# Binding an EscG/YscG/SsaH family co-chaperone

The target is an EscG/YscG/SsaH family type III secretion system needle protein co-chaperone from Parashewanella.

Target sequence: MMESEDKRLLVEAAVAAGNHGLKKQAYAMIKVFPELILDEEDRKICTSVIYFALNEASKAVSELQSCNSEAAQALRVLFSGPISSQKQKEVLSNKLIAVRS

Starting minibinder: MSEKEFDELLSELQELVKEIMMTAAEQAVKLFSGKKPSGGKKYGLKDVFFIDEKQYEKVIDILKKMLEIADNPEDKKILKALVDFFAKLFA

Computed backbone of the complex, before any changes:
Amino acid sequence: MMESEDKRLLVEAAVAAGNHGLKKQAYAMIKVFPELILDEEDRKICTSVIYFALNEASKAVSELQSCNSEAAQALRVLFSGPISSQKQKEVLSNKLIAVRS
Amino acid sequence: MSEKEFDELLSELQELVKEIMMTAAEQAVKLFSGKKPSGGKKYGLKDVFFIDEKQYEKVIDILKKMLEIADNPEDKKILKALVDFFAKLFA
């Protein structure tokens, strides 16, 4: 509880809070997944959801690119839904936003 | 079309997924607290990305509402796959 659990609780709190400055701790969790989660797709989905929770949508989508299951494809769309469409719409919207700013 | 309603539901779903993962992070930390994977017992998606009944019902409610609004079969297929994914996750 004092040493290892304190450090692990800090990582847990950082991920739970969604704090942008604690991405390094979330990355540390992802690095240990190969030792804990044997199924490759499960591992990639867990990694992707963590990236998405940290507002790293591009990385979340990229992690799922190699997954072929319907679930992984649906999650990829969910994580890149309006954001991915917004890249195309963003080109048009950037013209409008740039004019206004 | 209910473009604003669909976008609001999508945002709600995305935030709910983030909330679910943040809650599940507490369980993920316990998985890392010195435990070693064993060849006979492995951690799976449900052990890391945990969803409770209240969260599940909220996710399904949002997805059903989005299905009612969705026009094209590709969006419907994606939403149905998400319903199946969360149902398996909860089960």

Every structure and outcome here is a computer prediction, unconfirmed by experiment.

## Helix 3 and the long loop

The first mutant pairs I78M with L82D in binder helix 3. Ile78 touches target Ala74 and Val77, while Leu82 touches target Ala74, Leu75 and Leu78. We'd expect binding to be far weaker than for the starting design, our running best. No reliable pose emerges. Burying a charged aspartate among hydrophobic residues is a plausible cause, though neither swap is tested alone.

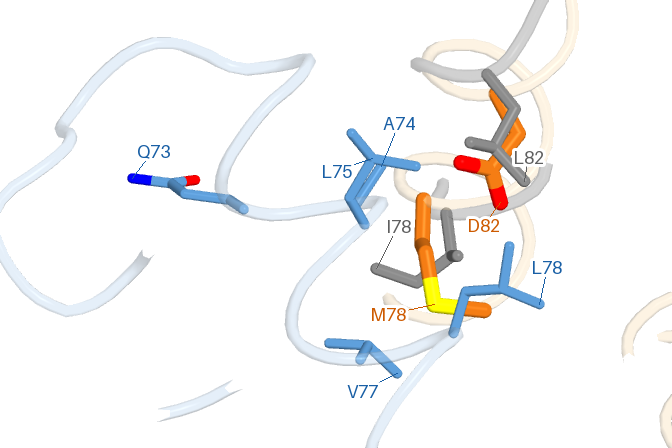
I78M and L82D near target Ala74, Leu75, Val77 and Leu78, with old side chains gray, new ones orange and target residues blue. Throughout, dashed lines are the polar contacts of just the one model drawn; only those that persist from model to model count as bonds in the text.

V48H replaces a binder loop valine resting against target Phe33 and Cys46. The modelled complex appears much less stable than the running best and has no dependable pose. Histidine is probably too bulky or polar for this spot.

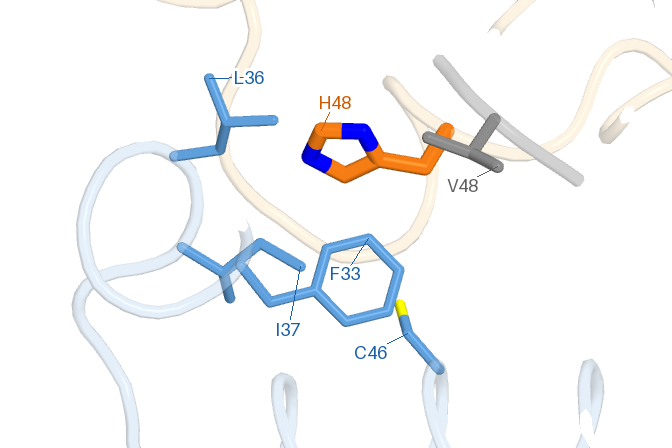
V48H beside target Phe33, Leu36, Ile37 and Cys46.

Next comes G34E, at a loop glycine with no consistent target contact. Predicted affinity is maintained. The pose shifts and binder Met22 meets target Ala53, but Glu34 also stays clear of the target, which likely explains the tolerance.

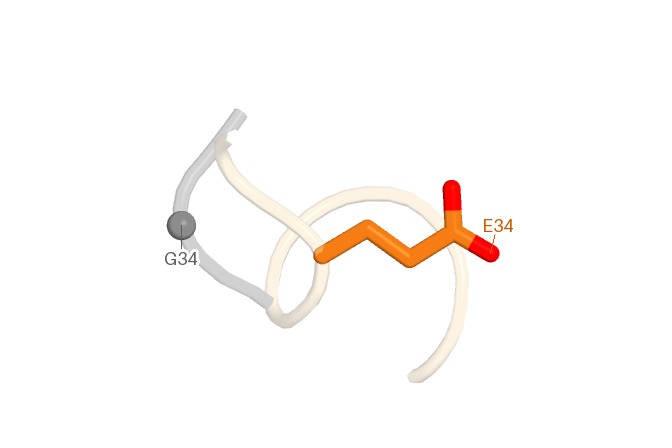
G34E, with the old binder overlaid on the new pose and no target residue near enough to draw.

## Helix 1 and the other contact surfaces

L10F and K42F come together. Binder Leu10, in helix 1, touches target Pro82, and Lys42, in the loop, touches target Leu38. Per the model, the pair probably leaves affinity about the same, so neither is kept. Phe10 meets target Leu78 and Gly81, and Phe42 spans target Glu35 through Leu38. As the pose shifts, however, binder Met21 loses target Ile50 and Ala53, so gains and losses may cancel.

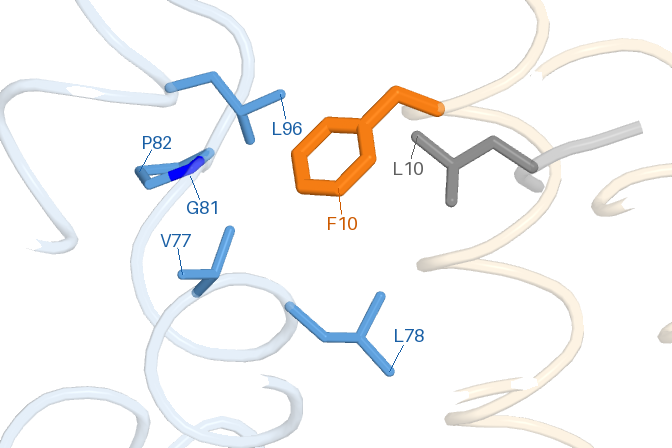
L10F among target Val77, Leu78, Gly81, Pro82 and Leu96.

K42R with L82F revisits the binder lysine on target Leu38 and the leucine on target Ala74, Leu75 and Leu78. In silico, affinity falls far below the running best's, and no trustworthy pose is found. Arginine is a conservative replacement, so suspicion leans toward the ring crowding a leucine-sized space, though the effects cannot be separated.

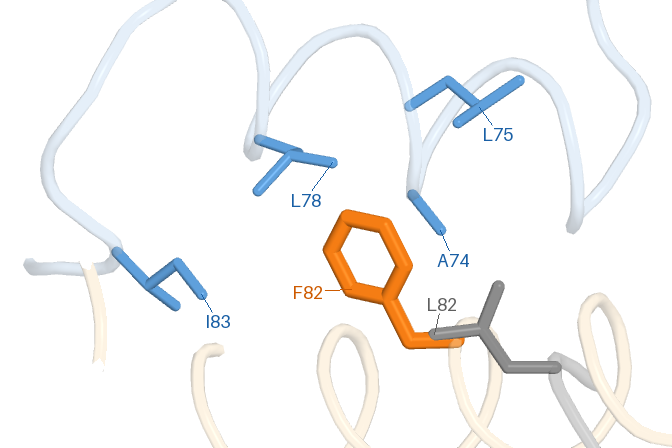
L82F beside target Ala74, Leu75, Leu78 and Ile83.

Q14M replaces a helix 1 glutamine that lies against target Phe52 and hydrogen-bonds to the target's Leu78 backbone. For this mutant, we'd expect weaker binding than the running best's. In a shifted pose, Met14 touches target Leu78 and Pro82. Its side chain cannot supply that hydrogen bond, and hydrophobic contact apparently does not compensate.

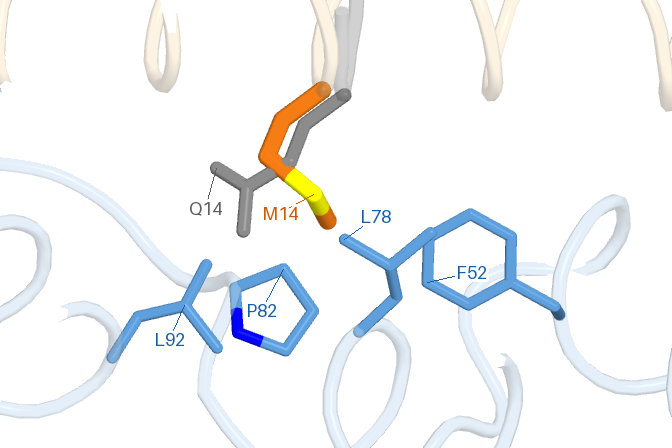
Q14M near target Phe52, Leu78 and Pro82, with the old binder overlaid on the new pose.

The next swaps are Y43D and F85W. Binder Tyr43, in the loop, holds target Leu36 through packing and a backbone-to-backbone hydrogen bond. Phe85, in helix 3, touches target Ile45, Ala71 and Leu75. The predicted complex appears less stable than the running best. Trp85 adds target Val49, but Asp43 has no lasting contact, and neighboring Lys42 lets go of target Leu38. A loosened loop or the larger ring could be responsible.

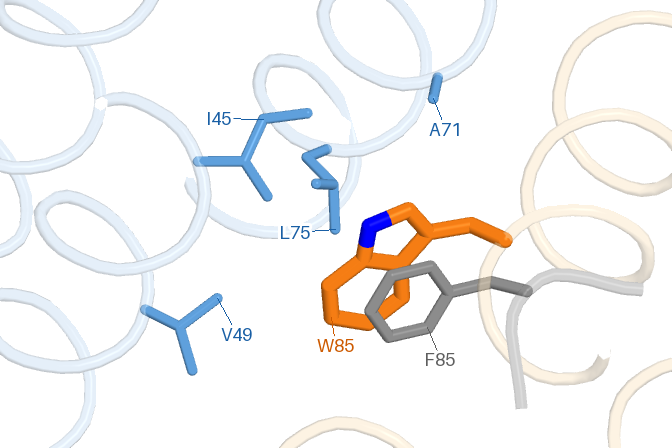
F85W among target Ile45, Val49, Ala71 and Leu75.

K18Q and A25L both fall in helix 1. Binder Lys18 touches target Phe52 and Ala53 and hydrogen-bonds to Asn55, while Ala25 makes no regular contact. Predicted affinity improves, and this mutant becomes the running best. In the adjusted pose, Gln18 keeps the Asn55 bond and adds one to the target's Phe52 backbone. Leu25 reaches target Leu22, Ala26, Ile50 and Leu54, apparently filling hydrophobic space that alanine leaves empty. Either swap could account for the gain.

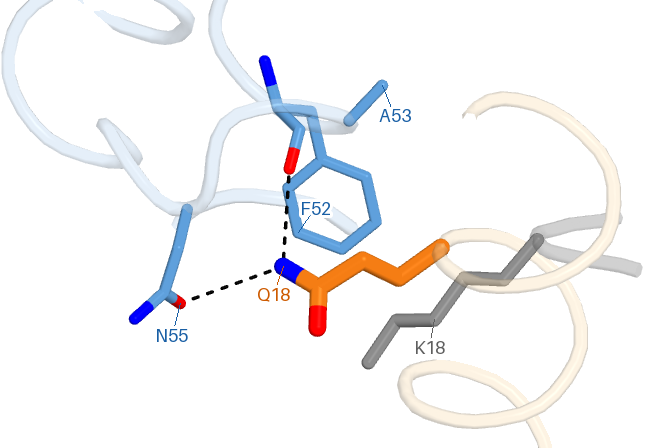
K18Q beside target Phe52, Ala53 and Asn55.

F6I and Q18M change a helix 1 phenylalanine without stable target contact and the glutamine just introduced. Per the model, affinity probably stays level with the running best's. Ile6 is likewise out of contact, while Met18 lies against target Phe52 and Asn55 without hydrogen bonds. Those bonds therefore seem replaceable by packing. Gln18 stays.

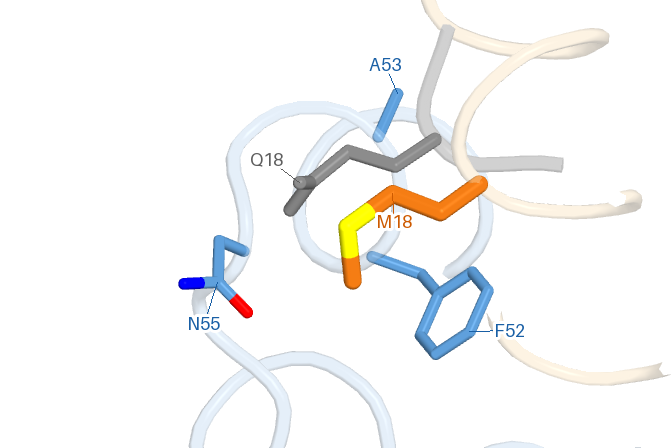
Q18M beside target Phe52, Ala53 and Asn55.

## The loop and the helices around it

P37Y and L45F alter the binder loop, where Pro37 touches target Leu36 and Leu45 touches target Ile45 and Cys46. In silico, affinity is on par with the running best's. Tyr37 retains the Leu36 contact and Phe45 adds target Val49, but binder Val48 loses target Cys46. The extra bulk seems merely to redistribute the packing.

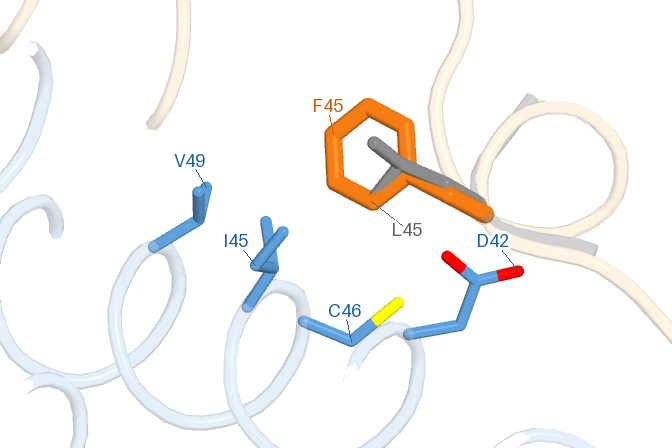
L45F near target Asp42, Ile45, Cys46 and Val49.

L10F now returns alone. In the running best, binder Leu10 only grazes target Leu78. We'd expect this mutant to bind more strongly, and it takes over as the running best. Phe10 covers target Val77, Leu78, Gly81 and Ile83, so the broad ring probably reaches surface that leucine misses. Its earlier neutral showing involved a second swap and a different background, either of which could mask a benefit.

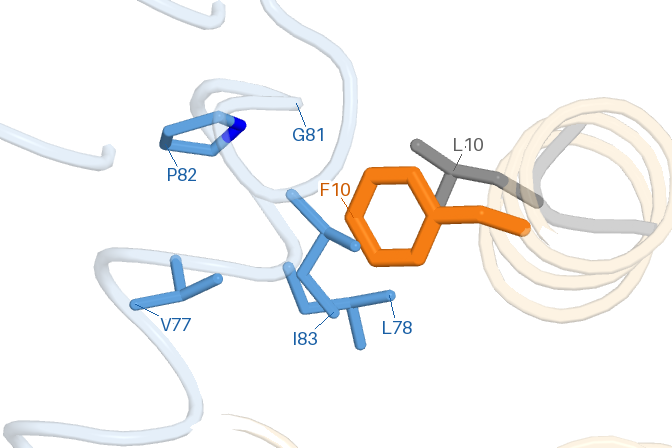
L10F against target Val77, Leu78, Gly81, Pro82 and Ile83.

M21F and G34S replace a helix 1 methionine touching target Val49 and the loop glycine that sits clear of the target. The modelled complex appears about as stable as the running best, so both are left behind. Ser34 remains out of contact, while Phe21 adds target Ala53 and Phe79. The contacts do not explain why this brings no gain.

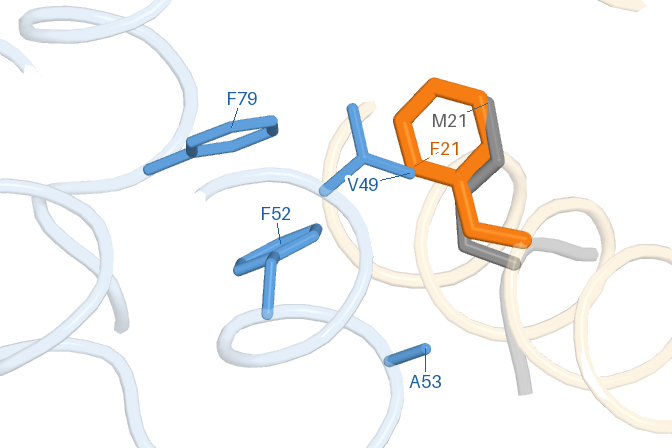
M21F among target Val49, Phe52, Ala53 and Phe79.

K42F is now paired with K54E. Binder Lys42 touches target Leu38, and Lys54, in helix 2, has no persistent contact. Predicted affinity improves, so both swaps enter the running best. Phe42 lies along target Glu35, Leu36, Ile37 and Leu38, while Glu54 stays off the interface. A ring plausibly suits this largely hydrophobic stretch, but the same contacts came without a net gain earlier, and the charge reversal may contribute.

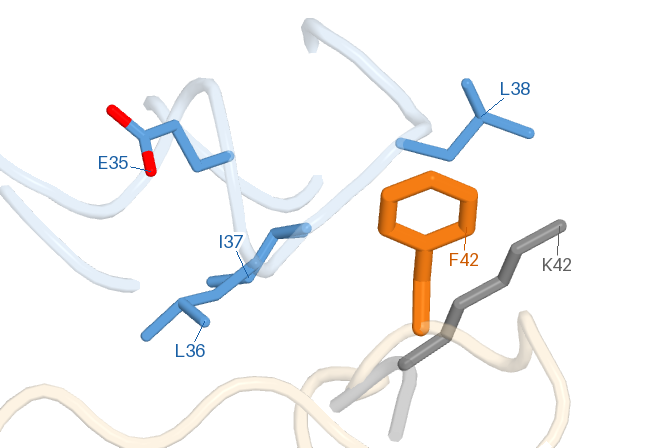
K42F along target Glu35, Leu36, Ile37 and Leu38.

V29Q and V48K replace two binder valines. Val29, in helix 1, touches target Leu22, Gln25 and Met29, and Val48 now touches target Cys46. Per the model, the pair probably lowers affinity sharply. The pose shifts, Gln29 loses target Leu22, Lys48 has no lasting contact, and Phe42 loses part of its grip. As with histidine, position 48 seems to reject a larger, polar side chain, although Gln29 may share the blame.

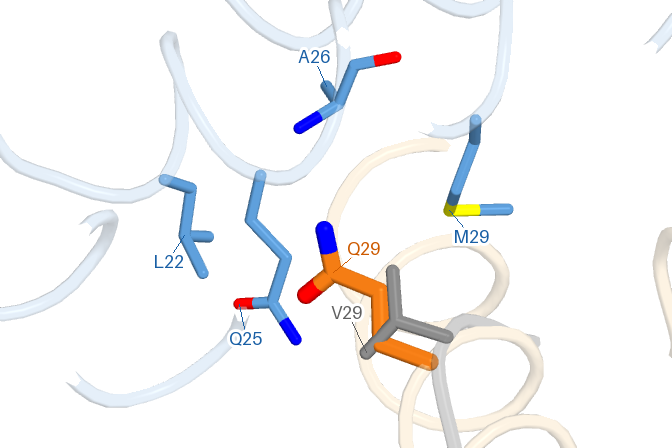
V29Q near target Leu22, Gln25, Ala26 and Met29, with the old binder overlaid on the new pose.

F32Y and F85S change the loop phenylalanine on target Met29 and Leu36 and the helix 3 phenylalanine on target Ile45 and Leu75. In silico, affinity declines steeply relative to the running best. In the shifted pose, Tyr32 keeps only Met29, and Ser85 just brushes target Ala71. Serine likely leaves a hydrophobic hollow unfilled, and tyrosine's hydroxyl may add to the cost.

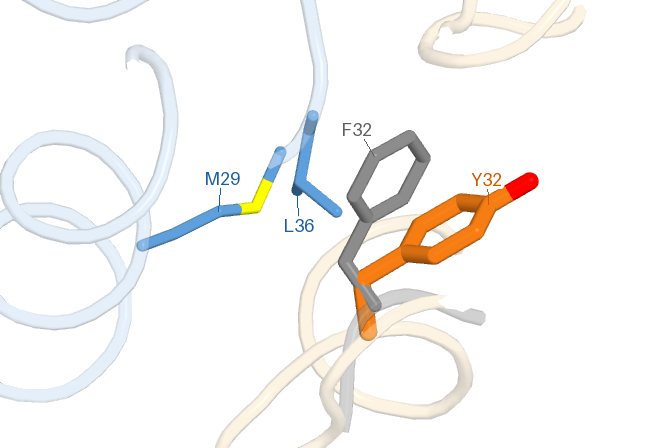
F32Y beside target Met29 and Leu36.

Q18R and F42Y replace the binder glutamine bonded to target Phe52 and Asn55 and the ring spanning target Glu35 through Leu38. We'd expect weaker binding than the running best's. Arg18 touches target Phe52 and Ala53 without hydrogen bonds, and Tyr42 retains only target Leu36 and Leu38. Since methionine also lacks those bonds without evident cost, arginine's size and charge or the reduced loop contact are likelier explanations.

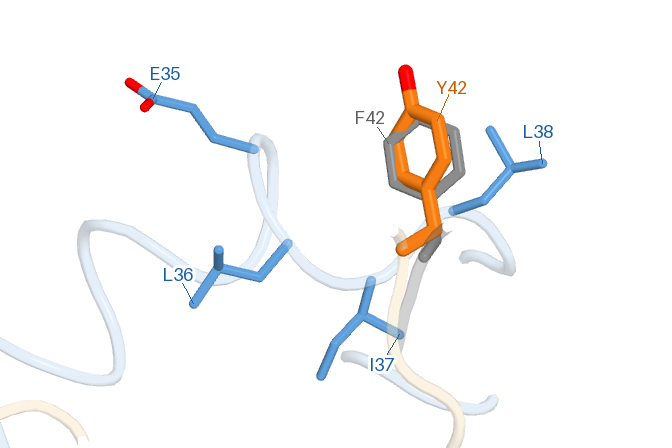
F42Y along target Glu35, Leu36, Ile37 and Leu38.

## The interface as a whole

The best design overall carries L10F, K18Q, A25L, K42F and K54E. It has a confidently modelled interface and is predicted to bind far better than the start.

Final sequence: MSEKEFDELFSELQELVQEIMMTALEQAVKLFSGKKPSGGKFYGLKDVFFIDEEQYEKVIDILKKMLEIADNPEDKKILKALVDFFAKLFA

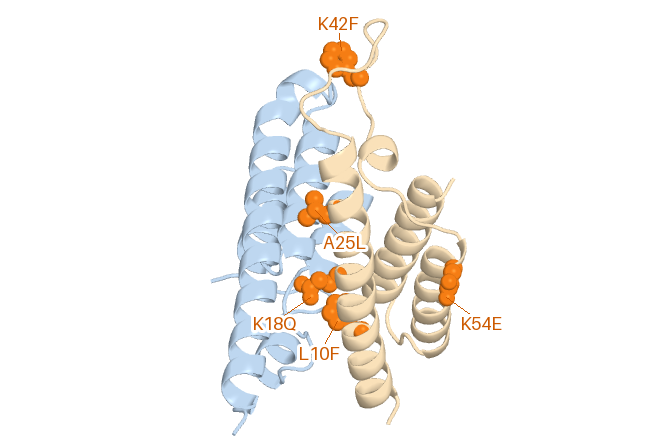
The final complex, with the target pale blue, the binder pale orange and side chains that differ from the start as orange spheres.

The predictions favor well-fitted hydrophobic side chains with a few polar anchors. In binder helix 1, that means a ring at position 10 against target Val77, Leu78, Ile83 and Leu96, and glutamine at 14 to bond with the target backbone. Position 18 accepts glutamine or methionine beside target Phe52, while Leu25 and Val29 cover the patch around target Leu22.

In the loop, they favor Phe32, Phe42 and Tyr43 around target Leu36, with a small valine at 48 against target Cys46. In helix 3, they favor keeping Ile78, Leu82 and Phe85 against the surface formed by target Ile45, Ala74, Leu75, Val77 and Leu78.

They disfavor methionine at 14 and histidine at 48. Paired swaps also argue, less directly, against charge at 43, 48 or 82, a ring at 82, and a small polar residue at 85. Extra bulk at 21, 37 or 45 brings no predicted benefit.